# A minibinder for an mRNA interferase

## The starting interface

The starting design is a 63-residue minibinder that lays two helices against its target, an mRNA interferase from Deinococcus wulumuqiensis. Every structure and outcome here is a computer prediction, not a laboratory measurement.

Starting design: SRQARIAEFIRIAKRLRREIAAVKKAMADNPGGPDAKDDRLALASLQSQLRINLQLLQQARNQ

Target: MERGQIWWADLGEPRGSRPAFARPVIILQIDSINVSQINTVIVVALTSNLNGSDLPGNTVLEPEQSGLQKTSLVNATQIQTINKTELLEYVGTLSLLDMRAVDAGLRLVLGL

Here is the predicted structure of the unmutated complex.
């Protein structure tokens, strides 16, 4: 598990009547912390709902870039800390160029 | 295990040093090019990651 990888992750139980979903995420946490004794990892969620594709900070990834079956949006405001055990299945690894675009979007939405 | 983490920190340090050298070379080859700002950001990030990695490596060796 390395920064820039895409994984299917279990993002928790539904609250009330909401269904629970496995969702694709990008690993944001740096490799040195990933291999440390910390039990958690910082991720950002992907969605196939492209309605936010023109919002600042969101990056669109095609299947060739992400390894997913559908065009996906990196939802830069959906940053989560999850347990490493909630990572279910490796999907693919972003290129350095694609990860730089994701990083730029994260800097914008986080004010960094 | 501790020894497995130490091995990973060493591998990461080697990768980070190689990437830092590559970014420095790109900056020296094109000092006013269109990628200069992105290269400076990448270099600063990689150097910070290497510093953190070396700190974690030393902590693992001391315990």

On binder helix 1, R5, E8, F9 and I12 cover the target's D31, S32, V35, S36 and Q37, while R15 forms a salt bridge with target D31. On helix 2, Q49 and I52 rest on target I30, N53 and L56 meet target S32, and D39 pairs with target R100. Each round mutates the baseline, meaning the best design so far.

## Around target V35, S32 and R100

Is the E8W variant a stronger or weaker binder than the baseline? Binder E8 lies against target V35. The prediction is weaker. Tryptophan touches the same valine and finds no new partner, so the contacts do not explain the loss.

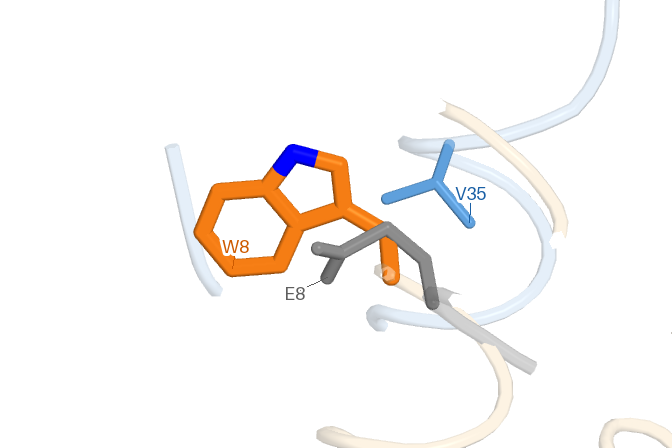
E8W beside target V35, with the old side chain gray, the new one orange and target residues blue. The close-ups each come from a single predicted structure, whose polar contacts are dashed; the description keeps to bonds found in a majority of the models.

How does a variant with F9Y, D39E, A42L and N53H bind? Binder F9 covers target S32 and V35, and N53 hydrogen-bonds to that serine; D39 pairs with target R100, which A42 only grazes. It is predicted to bind far more weakly, with no reliable placement on the target. No single mutation can be blamed from this round.

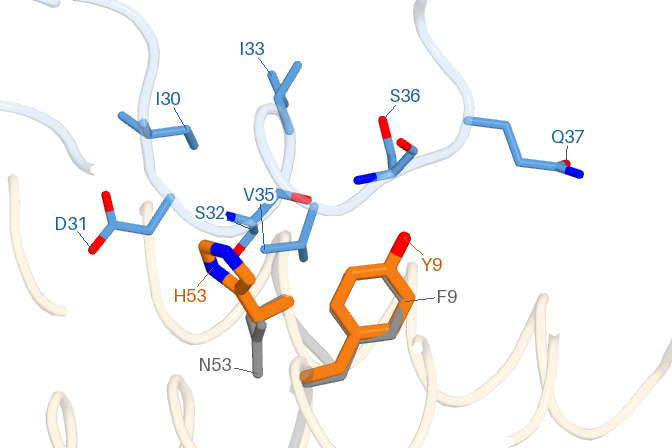
F9Y and N53H overlaid on the earlier pose, near target S32 and V35.

Do F9L, I52K and L56I strengthen or weaken the complex? Binder F9 touches target S32 and V35, I52 target I30, and L56 target S32. They weaken the modelled complex greatly, leaving its arrangement uncertain. Placing a charge against the nonpolar target I30 may be costly, as may reshaping the packing around the serine.

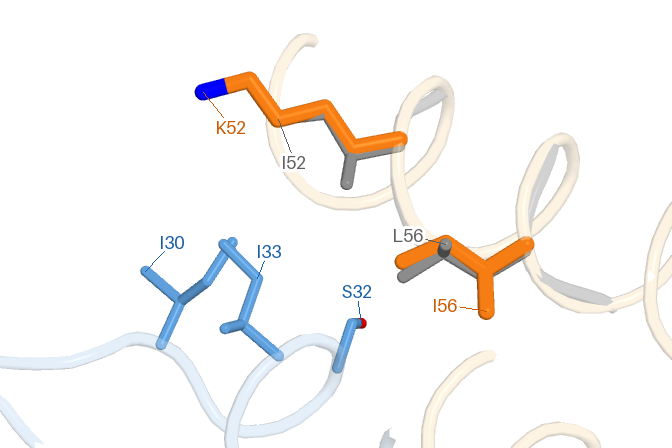
I52K and L56I overlaid on the earlier pose, with target I30, S32 and I33.

Does the design bind better with A42L, which enlarges an alanine at the fringe of target R100? No, predicted binding is about the same, and the mutation is not kept. Leucine also only brushes the arginine, so its extra bulk apparently adds little useful packing.

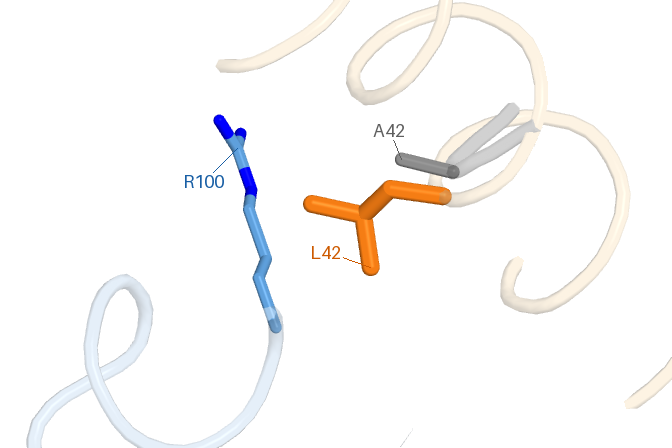
A42L beside target R100.

Would one expect D38Y, D39N, Q49V and N53Y to reduce binding? Binder D38 skims target R100 and D39 pairs with it, while Q49 meets target I30 and N53 bonds to target S32. Yes, much weaker binding is predicted, and no dependable pose emerges. Giving up a salt bridge and a hydrogen-bonding amide together could contribute, but their effects are not separated here.

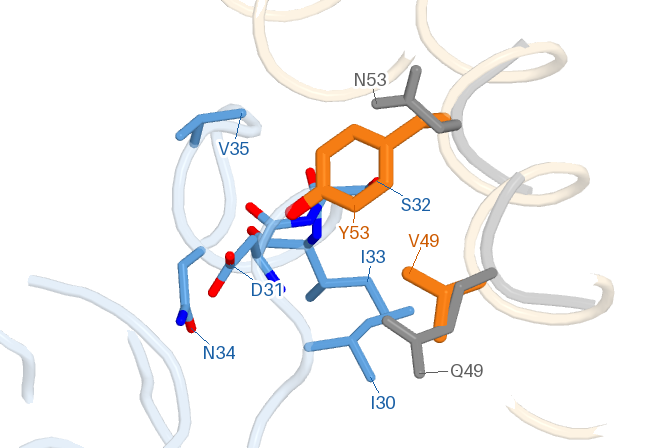
N53Y and Q49V overlaid on the earlier pose, along target I30 through V35.

## Along target D31 to Q37

Does R5N, replacing an arginine that rests on target S36 and Q37, make a stronger or weaker binder? A weaker one, by prediction. Asparagine loses both contacts and hardly reaches target V35, probably because it is too short to span the gap.

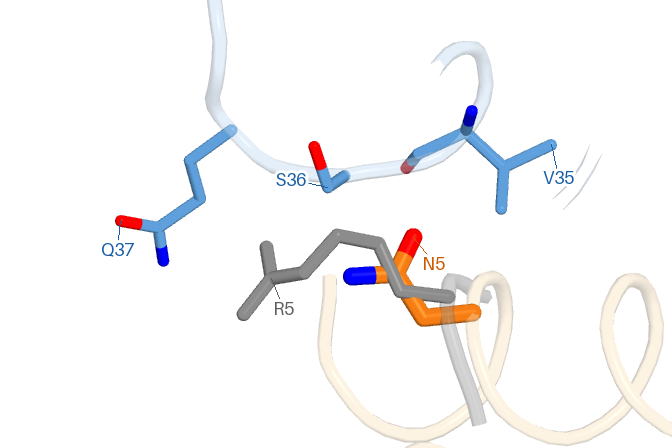
R5N with target V35, S36 and Q37.

How does the N53L variant compare with the baseline? Binder N53 both nestles against target S32 and hydrogen-bonds to it. Computed binding is far weaker, with no trustworthy pose. Leucine is similar in size but its side chain cannot hydrogen-bond, which suggests that this polar contact anchors the interface. It may also help explain the earlier losses involving N53H and N53Y.

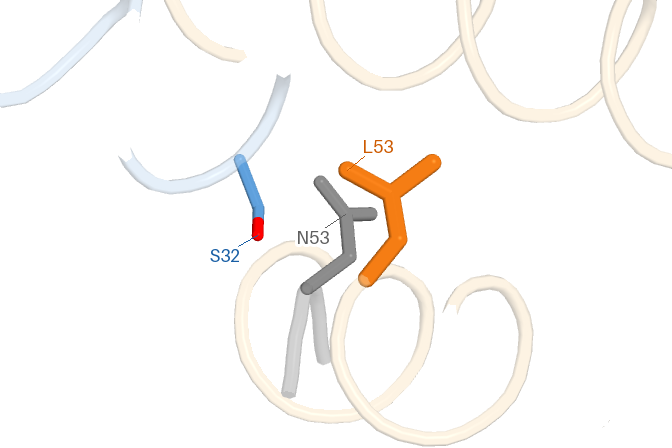
N53L beside target S32.

Do E8W, F9N, I12H and R15N strengthen or weaken the complex? Binder E8, F9 and I12 surround target V35, and R15 pairs with target D31. The predicted complex is much weaker and has no clear geometry. E8W is already unfavorable alone, and the others probably strip nonpolar packing and a salt bridge from helix 1.

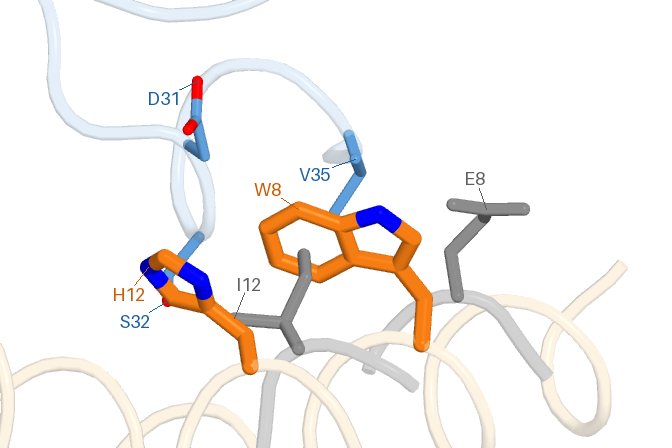
E8W and I12H with target D31, S32 and V35.

## Near target R100 and R107

Does the design bind better with D38E, at an aspartate that only grazes target R100? Yes, it is predicted to, and this variant becomes the baseline. Binder E38 forms a salt bridge with target R107. Glutamate keeps the negative charge and adds one methylene group, which likely supplies the necessary reach.

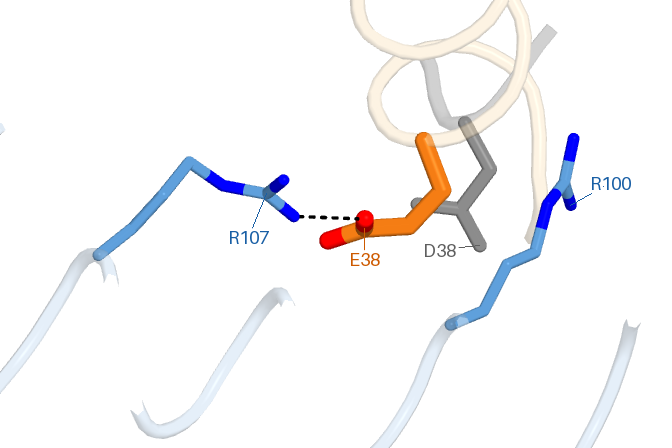
D38E with target R100 and R107.

## Across both binder helices

Is the design expected to bind less well with R5K, I12E and A42W? Binder R5 lies on target S36 and Q37, I12 on target D31 and V35, and A42 near target R100. Yes, predicted binding is weaker, and the binder sits differently. Its K5 has no lasting contact, E12 hydrogen-bonds to target N49, and W42 lodges against target W8, P24, S48, L68 and K70. Repulsion between the new glutamate and target D31 may disfavor the original placement.

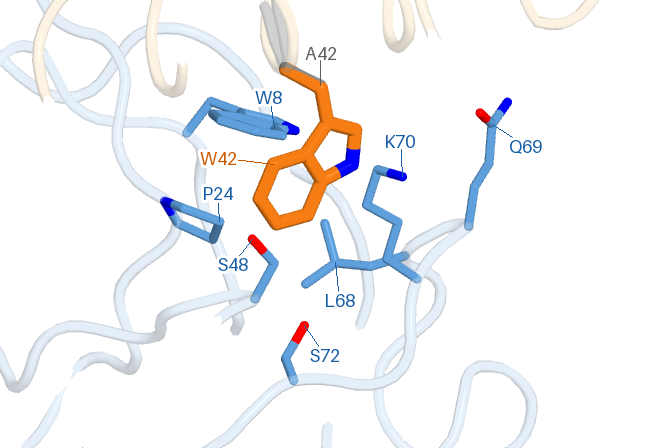
A42W with the old binder overlaid on the new pose, among target W8, P24, S48, L68 and K70.

Is a variant with I12K, R15K and Q49H stronger or weaker? Binder I12 covers target D31 and V35, R15 pairs with that aspartate, and Q49 touches target I30. It is computed to be far weaker and cannot be placed with confidence. Lysine might seem a good partner for target D31, but position 12 may need a nonpolar side chain for the neighboring valine. The other mutations could matter too.

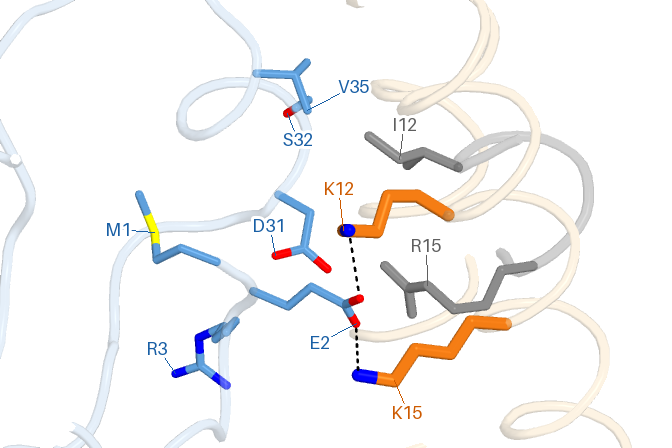
I12K and R15K near target E2, D31 and V35.

How does the design bind with R5E, E8R, E38P and D39P? Binder R5 meets target S36 and Q37, and E8 target V35; E38 and D39 pair with target R107 and R100, respectively. Predicted binding falls sharply, and no convincing pose remains. Consecutive prolines remove both acids and probably disrupt helix 2, while the charge reversals may add to the cost.

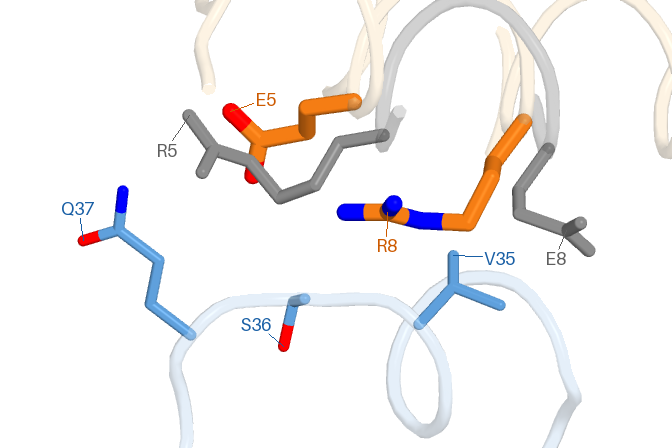
R5E and E8R with target V35, S36 and Q37.

Do I12E, R15Y, D39Y and N53S strengthen or weaken the complex? Binder I12 and R15 meet target D31, D39 pairs with target R100, and N53 bonds to target S32. They weaken it greatly in the prediction, leaving the pose unresolved. Plausible causes include an acid beside target D31, lost salt bridges, and a serine too short to replace binder N53.

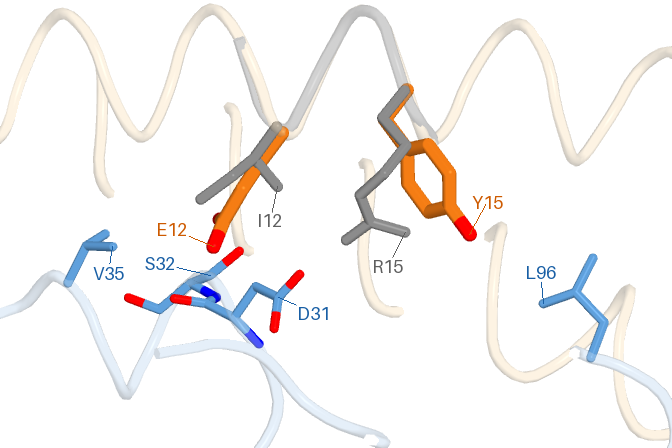
I12E and R15Y overlaid on the earlier pose, with target D31, S32, V35 and L96.

## The face of binder helix 2

Does the design bind better with L41I, A42V, Q49R and L56F? Binder L41 and A42 scarcely reach target R107 and R100, while Q49 rests on target I30 and L56 on target S32. Yes, predicted binding improves, and all four join E38 in the baseline.

Binder I41 and V42 now press against target R107 and R100, and F56 spreads over target S32, I33 and S36. Binder R49 touches target I30 and R3, despite sharing the latter's positive charge. On helix 1, R15 gains a salt bridge with target E2, R5 trades target S36 for V35, and I12 loses that valine. Fuller packing along helix 2 is a likely explanation, though no mutation can take the credit alone.

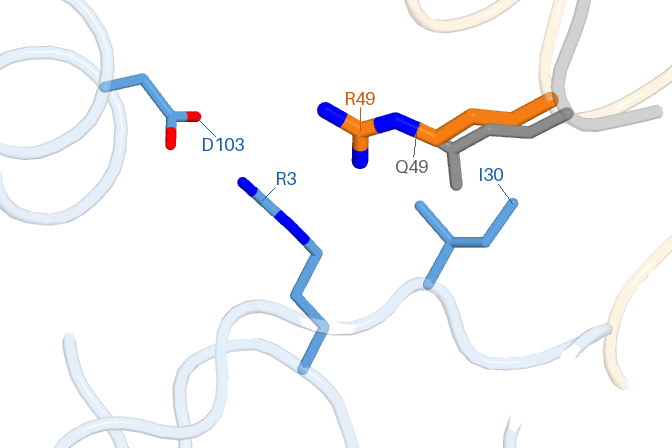
Q49R with target R3, I30 and D103.

## Target S32 and the charged flanks

Is the design expected to bind less well with F9Y, A13G and D39N? Binder F9 covers target S32 and V35, A13 has no persistent target contact, and D39 pairs with target R100. No, better binding is expected, and all three enter the baseline.

Binder Y9 keeps the ring's contacts, G13 stays clear of the target, and N39 merely brushes target R100. Binder R5 regains target S36, and I12 regains target V35. Helix 1 may be settling more snugly, but the responsible mutation is unknown. The salt bridge to target R100 appears dispensable in this setting.

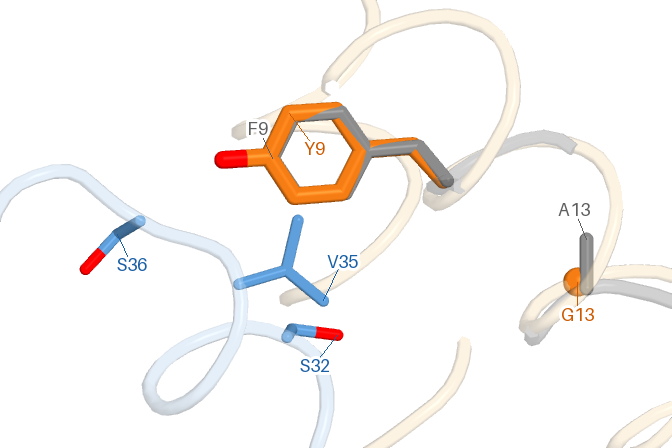
F9Y and A13G with target S32, V35 and S36.

Is a variant with Y9S, R11Y, I41Q and N53L stronger or weaker? Binder Y9 lies over target S32 and V35, R11 forms a salt bridge with target E2, I41 leans on target R107, and N53 bonds to target S32. The prediction is far weaker, with no reliable pose. N53L alone causes a large loss in the starting design and may suffice here, although losing the ring and the charge could contribute.

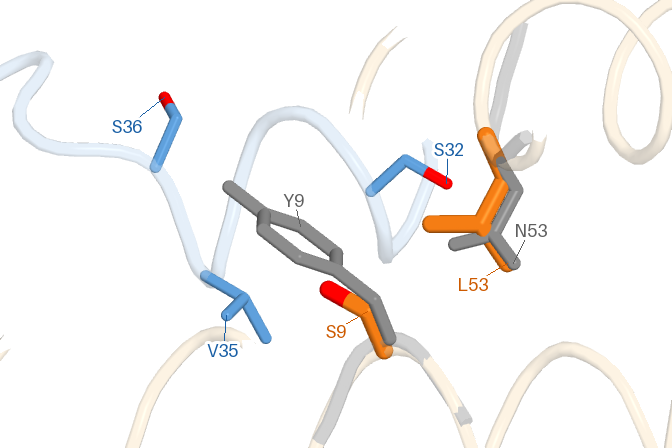
Y9S and N53L overlaid on the earlier pose, with target S32, V35 and S36.

## The whole interface

The best design carries F9Y, A13G, D38E, D39N, L41I, A42V, Q49R and L56F. It is predicted to bind far better than the start, with a confidently modelled interface.

Final design: SRQARIAEYIRIGKRLRREIAAVKKAMADNPGGPDAKENRIVLASLQSRLRINLQFLQQARNQ

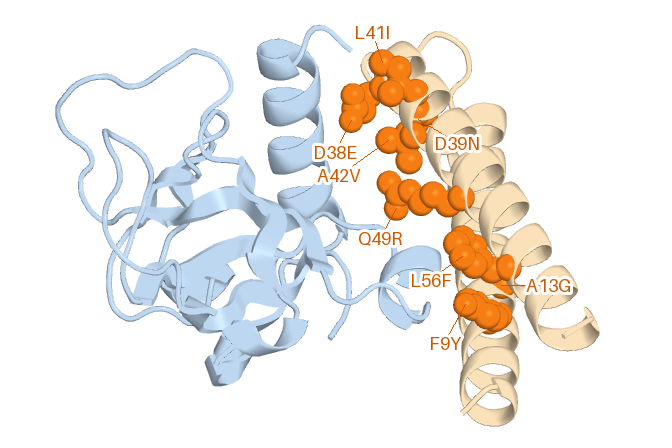
The final complex, with the target pale blue, the binder pale orange and side chains that differ from the start as orange spheres.

The predictions favor a binder that hydrogen-bonds to target S32 through asparagine at position 53 and surrounds it with aromatic rings at 9 and 56. Nearby, they favor nonpolar I12 on target D31 and V35, I52 and the long R49 on target I30, glutamate at 8, and an arginine at 5 that reaches target V35 through Q37.

At the flanks, the favored design sets R11 and R15 against the target's acidic E2 and D31 patch, pairs E38 with target R107, and lays branched I41 and V42 on target R107 and R100. Single mutations support the choices at binder positions 5, 8, 38 and 53; the rest depend on grouped mutations and modelled contacts.

The predictions argue against replacing binder N53, shortening R5 or putting tryptophan at 8. Less directly, they also discourage losing the ring at 9 or the arginine at 15, placing polar or charged residues at 12 or lysine at 52, and introducing prolines into helix 2.